Tracing changes in an antibody against a KTSC domain protein

The starting design was an antibody Fv, a pair of heavy and light variable domains, modelled against a KTSC domain-containing protein from Bacillales. How it sat on that target was uncertain, so none of its contacts could be trusted. Every structure and binding outcome here came from computation, and none from measurement.

The target sequence was: MTNHISGGNTVKSNRIKTVQVYKRDKWNMLNVEINGKTLILREISEEWGEECHTFLSRPAMMHWAEERFSPERFKGTEEERRQILENFRNI

The starting design was: VH: EVQLVQSGAEVKKPGSSVKVSCKASGYTFTNYTIHWVRQAPGQGLEWIGEIYPYYDLEKYNQKFKDRATLTVDKSTSTAYMELSSLRSEDTAVYYCARKKSGDRSAALEVWGQGTLVTVSS VL: DIQMTQSPSSVSASVGDRVTITCKASQSISDDLAWYQQKPGKSPKLLIYKRNNLASGVPSRFSDSGSGTDFTLTISSLQPEDFATYFCQQRKGGPITFGGGTKVEIK

Computed backbone of the complex, before any changes:
């Protein structure tokens, strides 16, 4: 995002905030794009490719995240799992 | 209207390279992956790889990993496939096709018209 | 890599016949299978993906069924415009792979 200078010396910018929830490498990462109330989750995995979800509320996103990163489904350490969920909560 | 329009046929010598373009129109380019598939004369379909324009990341069939390069130019909504060290068995029609990004159940729904690449000595 | 074995390689049939084409995956692909039609000189056209989802404009005479490794495309009443080669495709694991194709010839 950049500010633009005009005759009034004030430039408004539009920005979509992107929060990286995790990144193991370029093939394994999850970002959330925030545009107003809309949350667009983009996850890429070397194993299965890209998956995207659109949420209209943080509770809906958190419900998905808790299922996706449940102890039953998550392949990784418990510390990693908890950190990922904490990162979601701080969006 | 959604379209994928590919560059024209090419005749190449063994050992050279070819770069096929695939111009997309009628949709938001970064919302779809672009796949490359080839078909040798009288043969079936062979997947070369895919590129994710949103990430500018690509995956390759291991068979092609050392010779194929997939790129995109987002400003022109164009995907490219370059294949190097060409040999006669690379003679084929090369297709681009799109798949909705982020939907693993989606399939290759729109295909380009194909580009014949002929490799002969 | 998951191999897709498609049979028969060709079939001759009359208008109105029921035609069945099979694909067998070398390991379970769940329901991540798609079917394509290709007419001579043309690019492939998506027919069906995942659990009998017909692509836009595909007539209802086309259907599929399958379990784990064994999948079937059925044309319930063959029409003259169905002369084509048919391919299955998977993306459950590894690179995308296609079946070898089945050529349907109208008698």
């Amino acid at each position: 995002m950049t500010n633009h200078i005009s005759g009034g010396n004030t430039v408004k910018s539009n920005r979509i905030k992107t929060v990286q929830v995790y990144k193991r490498d370029k093939w394994n990462m999850l970002n959330v794009e925030i545009n107003g109330k809309t949350l667009i989750l983009r996850e890429i995995s070397e194993e299965w490719g890209e998956e995207c979800h659109t949420f209209l509320s943080r509770p809906a996103m958190m419900h998905w995240a808790e299922e996706r990163f449940s102890p039953e489904r998550f392949k990784g350490t418990e510390e990693e799992r908890r950190q990922i969920l904490e990162n979601f909560r701080n969006i | 209207e959604v379209q994928l329009v590919q560059s024209g046929a090419e005749v190449k010598k063994p050992g050279s390279s070819v770069k096929v373009s695939c111009k997309a129109s009628g949709y938001t380019f970064t919302n779809y992956t672009i796949h490359w598939v080839r078909q040798a004369p009288g043969q079936g379909l062979e997947w070369i790889g895919e590129i994710y324009p949103y990430y500018d990341l690509e995956k390759y069939n291991q068979k092609f990993k050392d010779r194929a390069t997939l790129t995109v130019d987002k400003s022109t909504s164009t995907a490219y496939m370059e294949l190097s060290s060409l040999r006669s068995e690379d003679t084929a029609v090369y297709y681009c096709a799109r798949k909705k990004s982020g939907d693993r159940s989606a399939a290759l729904e729109v295909w380009g018209q194909g580009t014949l690449v002929t490799v002969s000595s | 890599d998951i191999q897709m074995t498609q049979s028969p390689s060709s079939v001759s049939a009359s208008v109105g016949d029921r035609v069945t084409i099979t694909c067998k995956a070398s390991q379970s692909i769940s329901d991540d299978l798609a079917w394509y039609q290709q007419k001579p000189g043309k690019s492939p056209k998506l027919l069906i993906y995942k659990r009998n989802n017909l692509a836009s404009g595909v007539p209802s005479r086309f259907s599929d069924s399958g379990s784990g490794t064994d999948f079937t495309l059925t044309i319930s009443s063959l029409q003259p415009e169905d002369f084509a080669t048919y391919f299955c495709q998977q993306r459950k694991g590894g690179p995308i792979t296609f079946g070898g194709g089945t050529k349907v010839e109208i008698k």

Residues are numbered sequentially along each chain, and "heavy" or "light" marks those of the antibody.

Round 1 tried heavy Y52->R + Y54->F and ranked worse than the start. These changes added a positive charge to the CDR-H2 loop and removed its neighbouring hydroxyl at position 54, but neither design had a reliable placement to explain the loss.

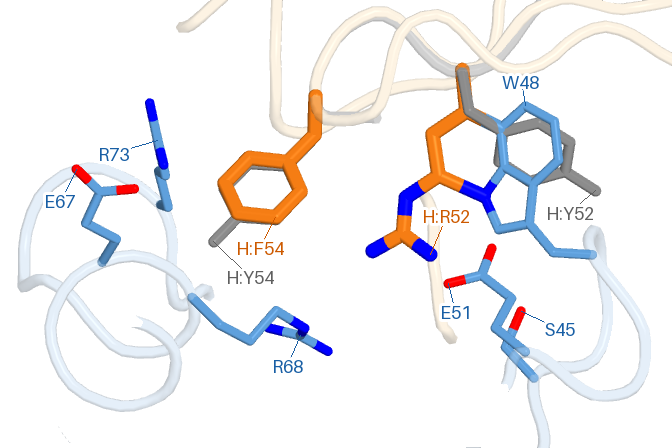
Heavy Y52->R + Y54->F by target S45, W48, E51 and R68, with the old binder laid onto the new pose, old side chains gray, new ones orange and target residues blue. Only one of the repeated predictions is pictured each time, with dashes for its possible hydrogen bonds; the text goes by what most predictions agree on, which may be fewer bonds.

In round 2, heavy Y55->D + R104->I gave weaker predicted binding. Gaining an acid in CDR-H2 and losing a base in CDR-H3 made the antibody more negative. Its placement stayed uncertain, and this round could not separate the two effects.

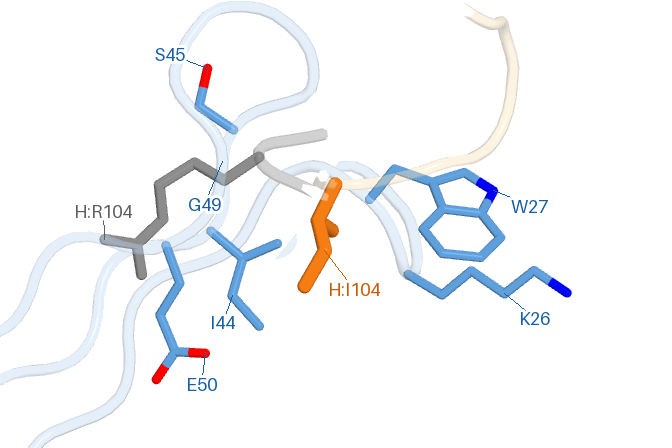
Heavy R104->I near target W27, I44 and E50, with the old binder overlaid on the new pose.

Heavy Y52->Q + Y55->F, in round 3, scored below the start. One ring became a flexible amide and the other lost its hydroxyl, with no dependable contacts to show which mattered.

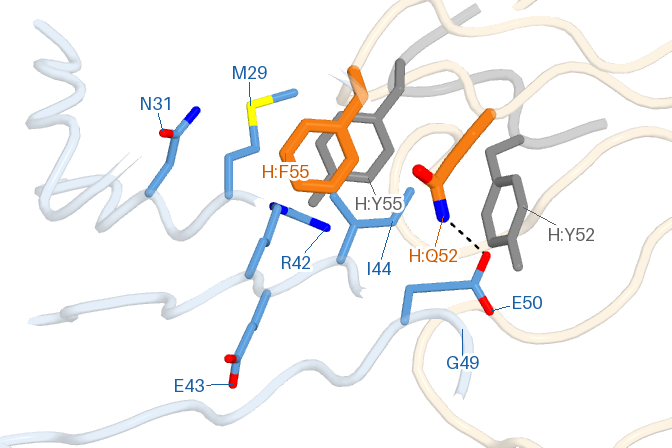
Heavy Y52->Q + Y55->F with target M29, N31, I44 and E50.

Round 4, heavy K59->L + S101->T, was computed to be unfavorable. It removed a charge from CDR-H2 and added a methyl group to CDR-H3, leaving the binding site unresolved.

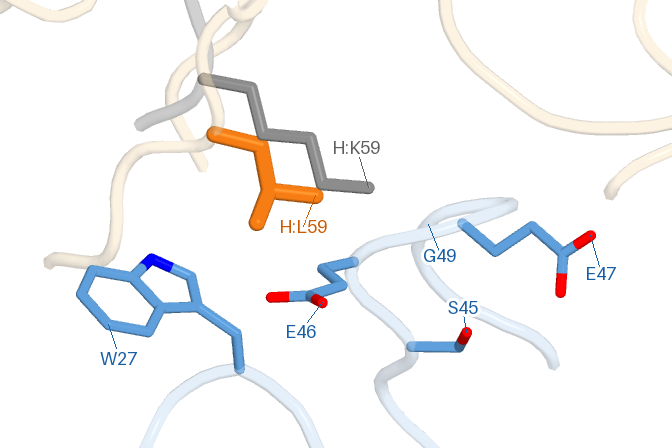
Heavy K59->L with target W27, E46 and E47.

Round 5 brought heavy Y54->Q + L57->W, which was expected to reduce affinity. Aromatic bulk moved along CDR-H2, but the modelled complex was too doubtful to interpret.

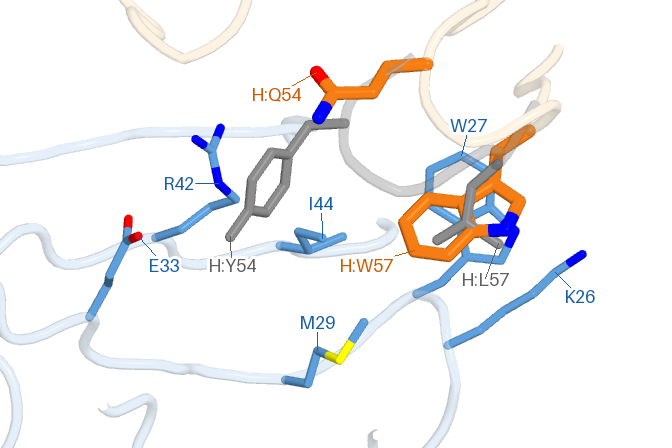
Heavy Y54->Q + L57->W with target K26, W27, E33 and R42.

With heavy Y52->V + L57->M, round 6 ranked worse. Valine is much smaller than tyrosine and methionine more flexible than leucine, though no trustworthy structure tied either property to the result.

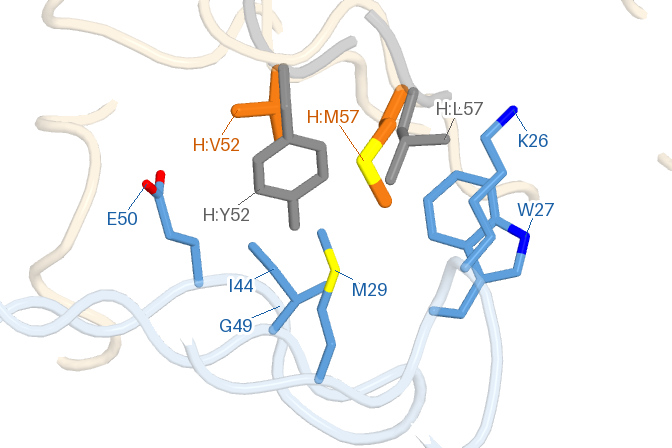
Heavy Y52->V + L57->M with target K26, W27, I44 and E50.

Round 7 made heavy Y52->I alone, and predicted binding was about unchanged. The ring appeared dispensable in this background, where the antibody still had no definite position.

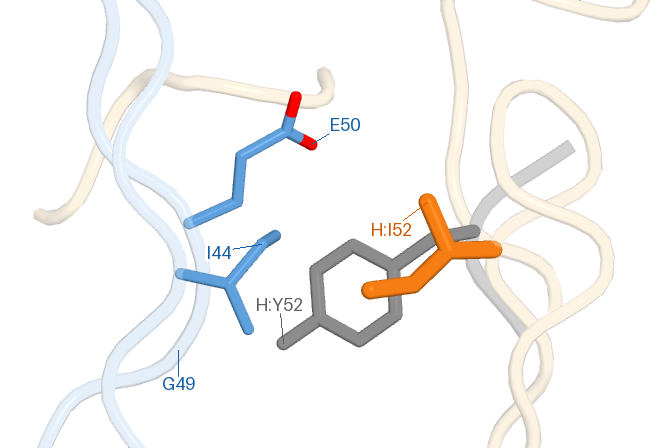
Heavy Y52->I with target I44, G49 and E50.

Heavy E58->Q scored about level with the start in round 8. Removing the charge while preserving the shape did not settle the placement, and the change was not kept.

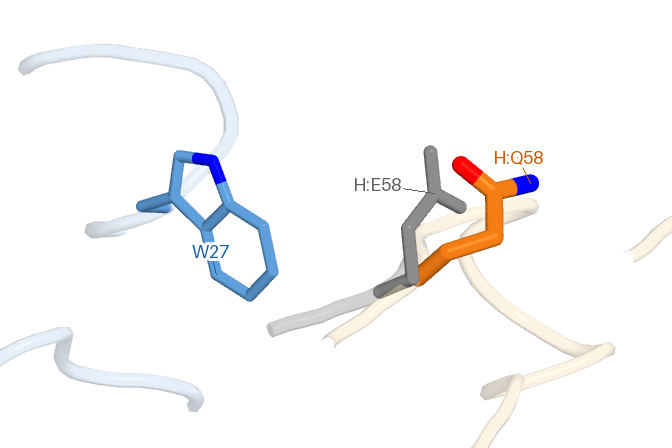
Heavy E58->Q with target W27.

In round 9, heavy Y55->P + L57->I scored below the start, which remained the running best. Proline restricts the backbone and may have distorted CDR-H2, but there were no reliable contacts to check.

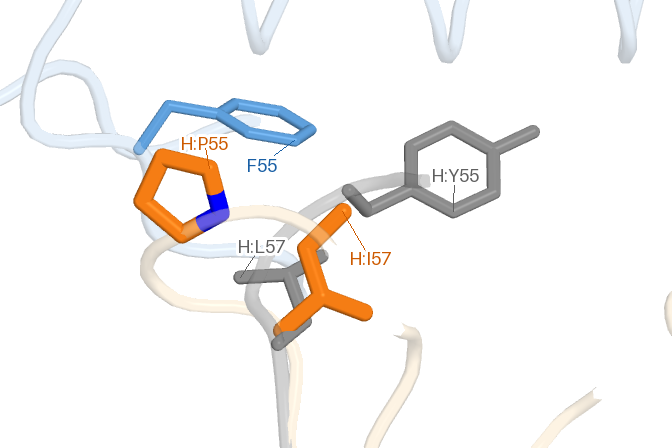
Heavy Y55->P + L57->I near target F55, with the old binder overlaid on the new pose.

Round 10 made heavy R104->I alone, and predicted binding was far stronger. The antibody now took a defined position, with heavy I104 lying against target W48 and R68. A compact hydrocarbon plausibly suited the tryptophan ring while avoiding a positive charge beside the target's arginine. This became the running best. Since round 2 differed from it only by heavy Y55->D, that aspartate substitution had evidently outweighed a large benefit.

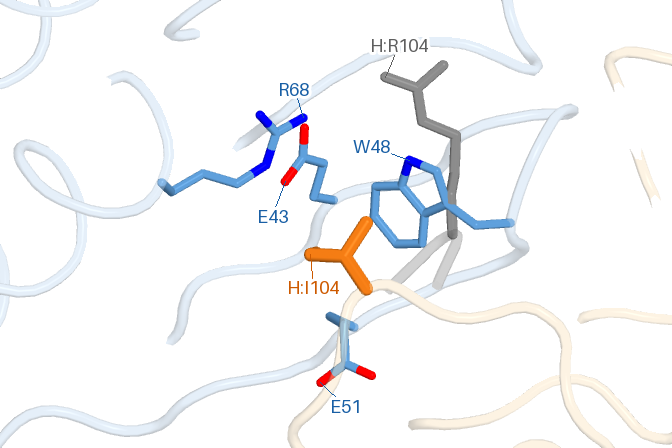
Heavy R104->I near target W48, E51 and R68, with the old binder overlaid on the new pose.

Round 11 added heavy K99->H + D103->Y and ranked far worse than the running best. Heavy K99 had rested against target G49 and E50, hydrogen-bonded to the E50 backbone and formed a salt bridge with target E51. Heavy D103 had bonded to that same E51 through its own backbone. After the changes, the placement became uncertain again.

Histidine is shorter than lysine and mostly neutral, so it was probably a poor partner for this acidic strand. The bulky tyrosine could also have disturbed the loop, however, and the blame could not be divided. Both changes were dropped.

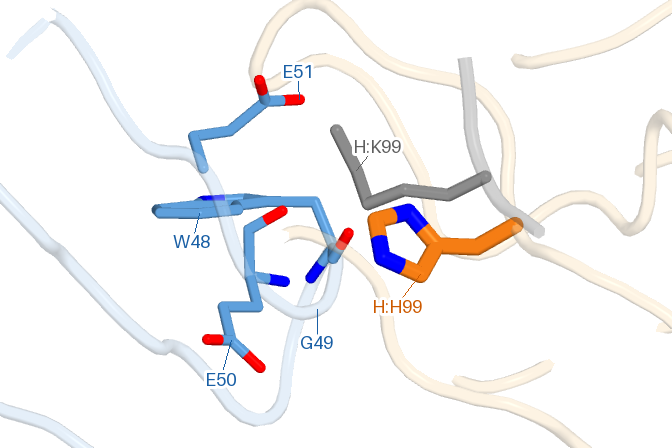
Heavy K99->H with target W48, G49, E50 and E51.

Heavy L57->M + light P95->V, in round 12, was expected to enhance affinity. The methionine lay against target K26 and W27, as the leucine had, while light position 95 made no consistent contact with the target before or after. The new contacts appeared elsewhere: heavy T33 settled against target E50, heavy E50 met target W27, and the backbones of light G94 and target E46 formed a hydrogen bond.

Replacing proline may have freed the neighbouring glycine to make that bond, or methionine may have fitted the target loop more easily. Neither change was tested alone, and both were carried forward in the new running best.

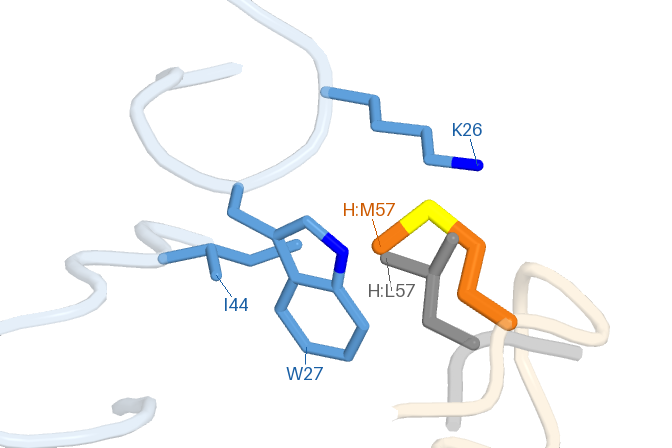
Heavy L57->M with target K26, W27 and I44.

Round 13 tried heavy Y52->R + Y55->A, which was computed to be strongly unfavorable. Heavy Y55 had covered target M29 and I44 and hydrogen-bonded to target N31, whereas alanine only grazed target E50. Heavy Y52 had leaned on target I44 and E50; arginine instead met target W27, G49 and E50 and bonded to the S45 backbone.

The surroundings shifted too. Heavy Y32 lost contact with target E50, and heavy T33 traded its earlier hydrogen bonds with that residue for a bond to its backbone. Heavy K59 gained a salt bridge to target E46, and light R91 a bond to the backbone of target E47. These gains apparently could not repay the loss of cover over the hydrophobic M29 and I44, so new polar contacts were a poor guide to the outcome. The pair was discarded.

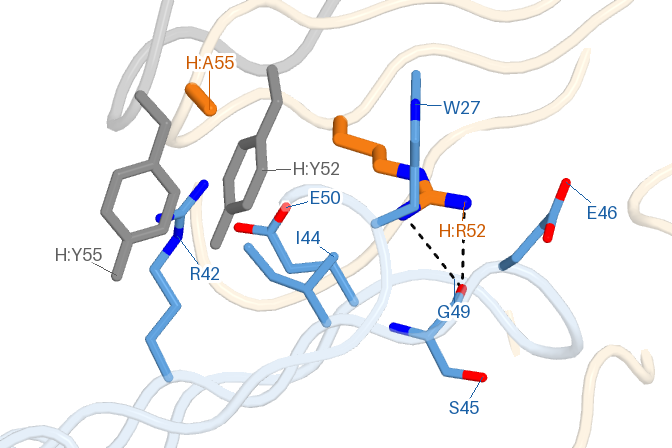
Heavy Y52->R + Y55->A with target W27, I44, S45 and E50.

In round 14, light R91->E scored far below the running best. The arginine had donated a hydrogen bond to the backbone of target E46, while glutamate merely brushed target E46, E47 and G49. A carboxylate cannot donate that bond, and it was probably also repelled by the target's glutamates. Light R91 stayed.

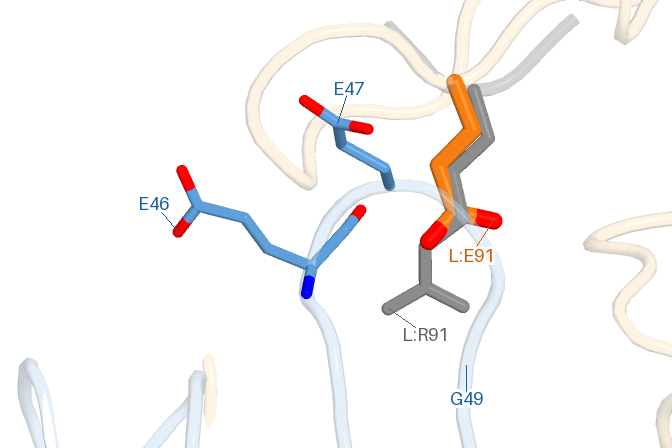
Light R91->E with target E46, E47 and G49.

Round 15 combined heavy Y52->I + I104->R, and predicted binding was stronger. Heavy I52 kept the tyrosine's contacts with target I44 and E50 and also reached W27. Heavy I104 had by now been resting only on target W48. The restored arginine lay against both W48 and R68 and bonded through its backbone to target E51, although its charge sat close to target R68 and R73.

Elsewhere, the heavy T30 backbone bonded to target R42, heavy M57 reached target I44, and heavy K59 formed a salt bridge with target E46. Heavy Y32 and T33 lost their packing against target E50, and T33 also lost the bond its backbone had made there. Both changes were kept, and neither could take sole credit. On the starting design, heavy Y52->I had been neutral and isoleucine had ranked far above arginine at heavy 104, so their value seemed to depend on the surrounding residues.

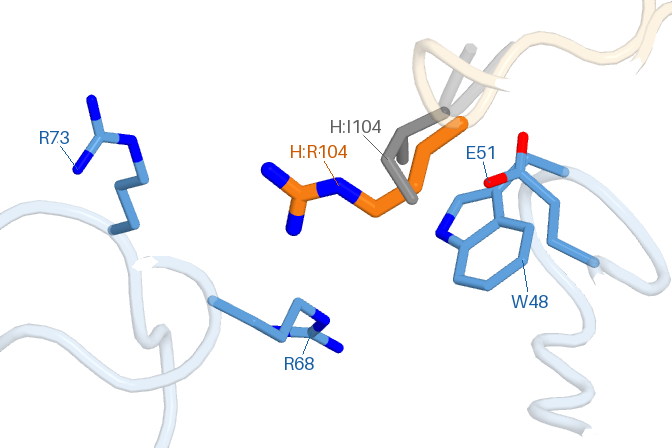
Heavy I104->R with target W48, E51, R68 and R73.

The round 15 design was the best overall, ranking far better than the start with a confidently predicted interface. Its net changes were heavy Y52->I + heavy L57->M + light P95->V.

Its sequence was: VH: EVQLVQSGAEVKKPGSSVKVSCKASGYTFTNYTIHWVRQAPGQGLEWIGEIIPYYDMEKYNQKFKDRATLTVDKSTSTAYMELSSLRSEDTAVYYCARKKSGDRSAALEVWGQGTLVTVSS VL: DIQMTQSPSSVSASVGDRVTITCKASQSISDDLAWYQQKPGKSPKLLIYKRNNLASGVPSRFSDSGSGTDFTLTISSLQPEDFATYFCQQRKGGVITFGGGTKVEIK

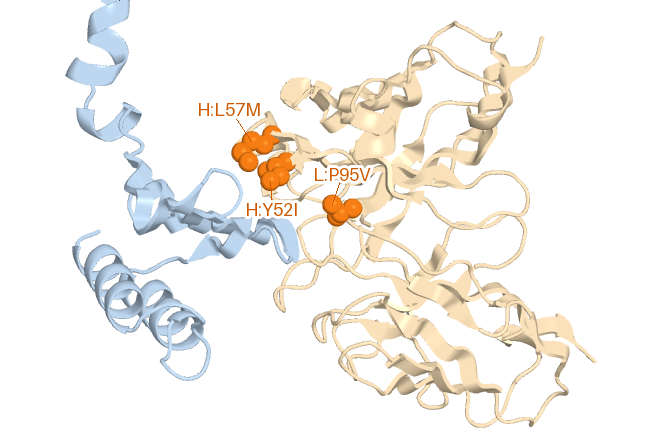
The whole final complex, with the target pale blue, the binder pale orange and side chains that differ from the start as orange spheres.

Against this target, the predictions favored nonpolar cover for W27, M29 and I44. Heavy I52 and M57 supplied it together with heavy Y55, whose hydroxyl suited target N31. Beside them, heavy Y54 hydrogen-bonded to target E33, and heavy T30 and N31 to target R42. Every variant replacing heavy Y54 or Y55 ranked worse, though always alongside a second change.

Along the target's acidic stretch from E46 to E51, the predictions favored positive charges and hydrogen-bond donors, chiefly heavy K99 and light R91, supported by heavy K59 and T33. Target W48 was covered by light R91, heavy A106 and heavy position 104, where isoleucine or arginine could serve depending on context. The predictions argued most directly against an acid at light 91 or heavy 55 and, less cleanly, against arginine at heavy 52, a small side chain at heavy 55 or giving up the lysine at heavy 99.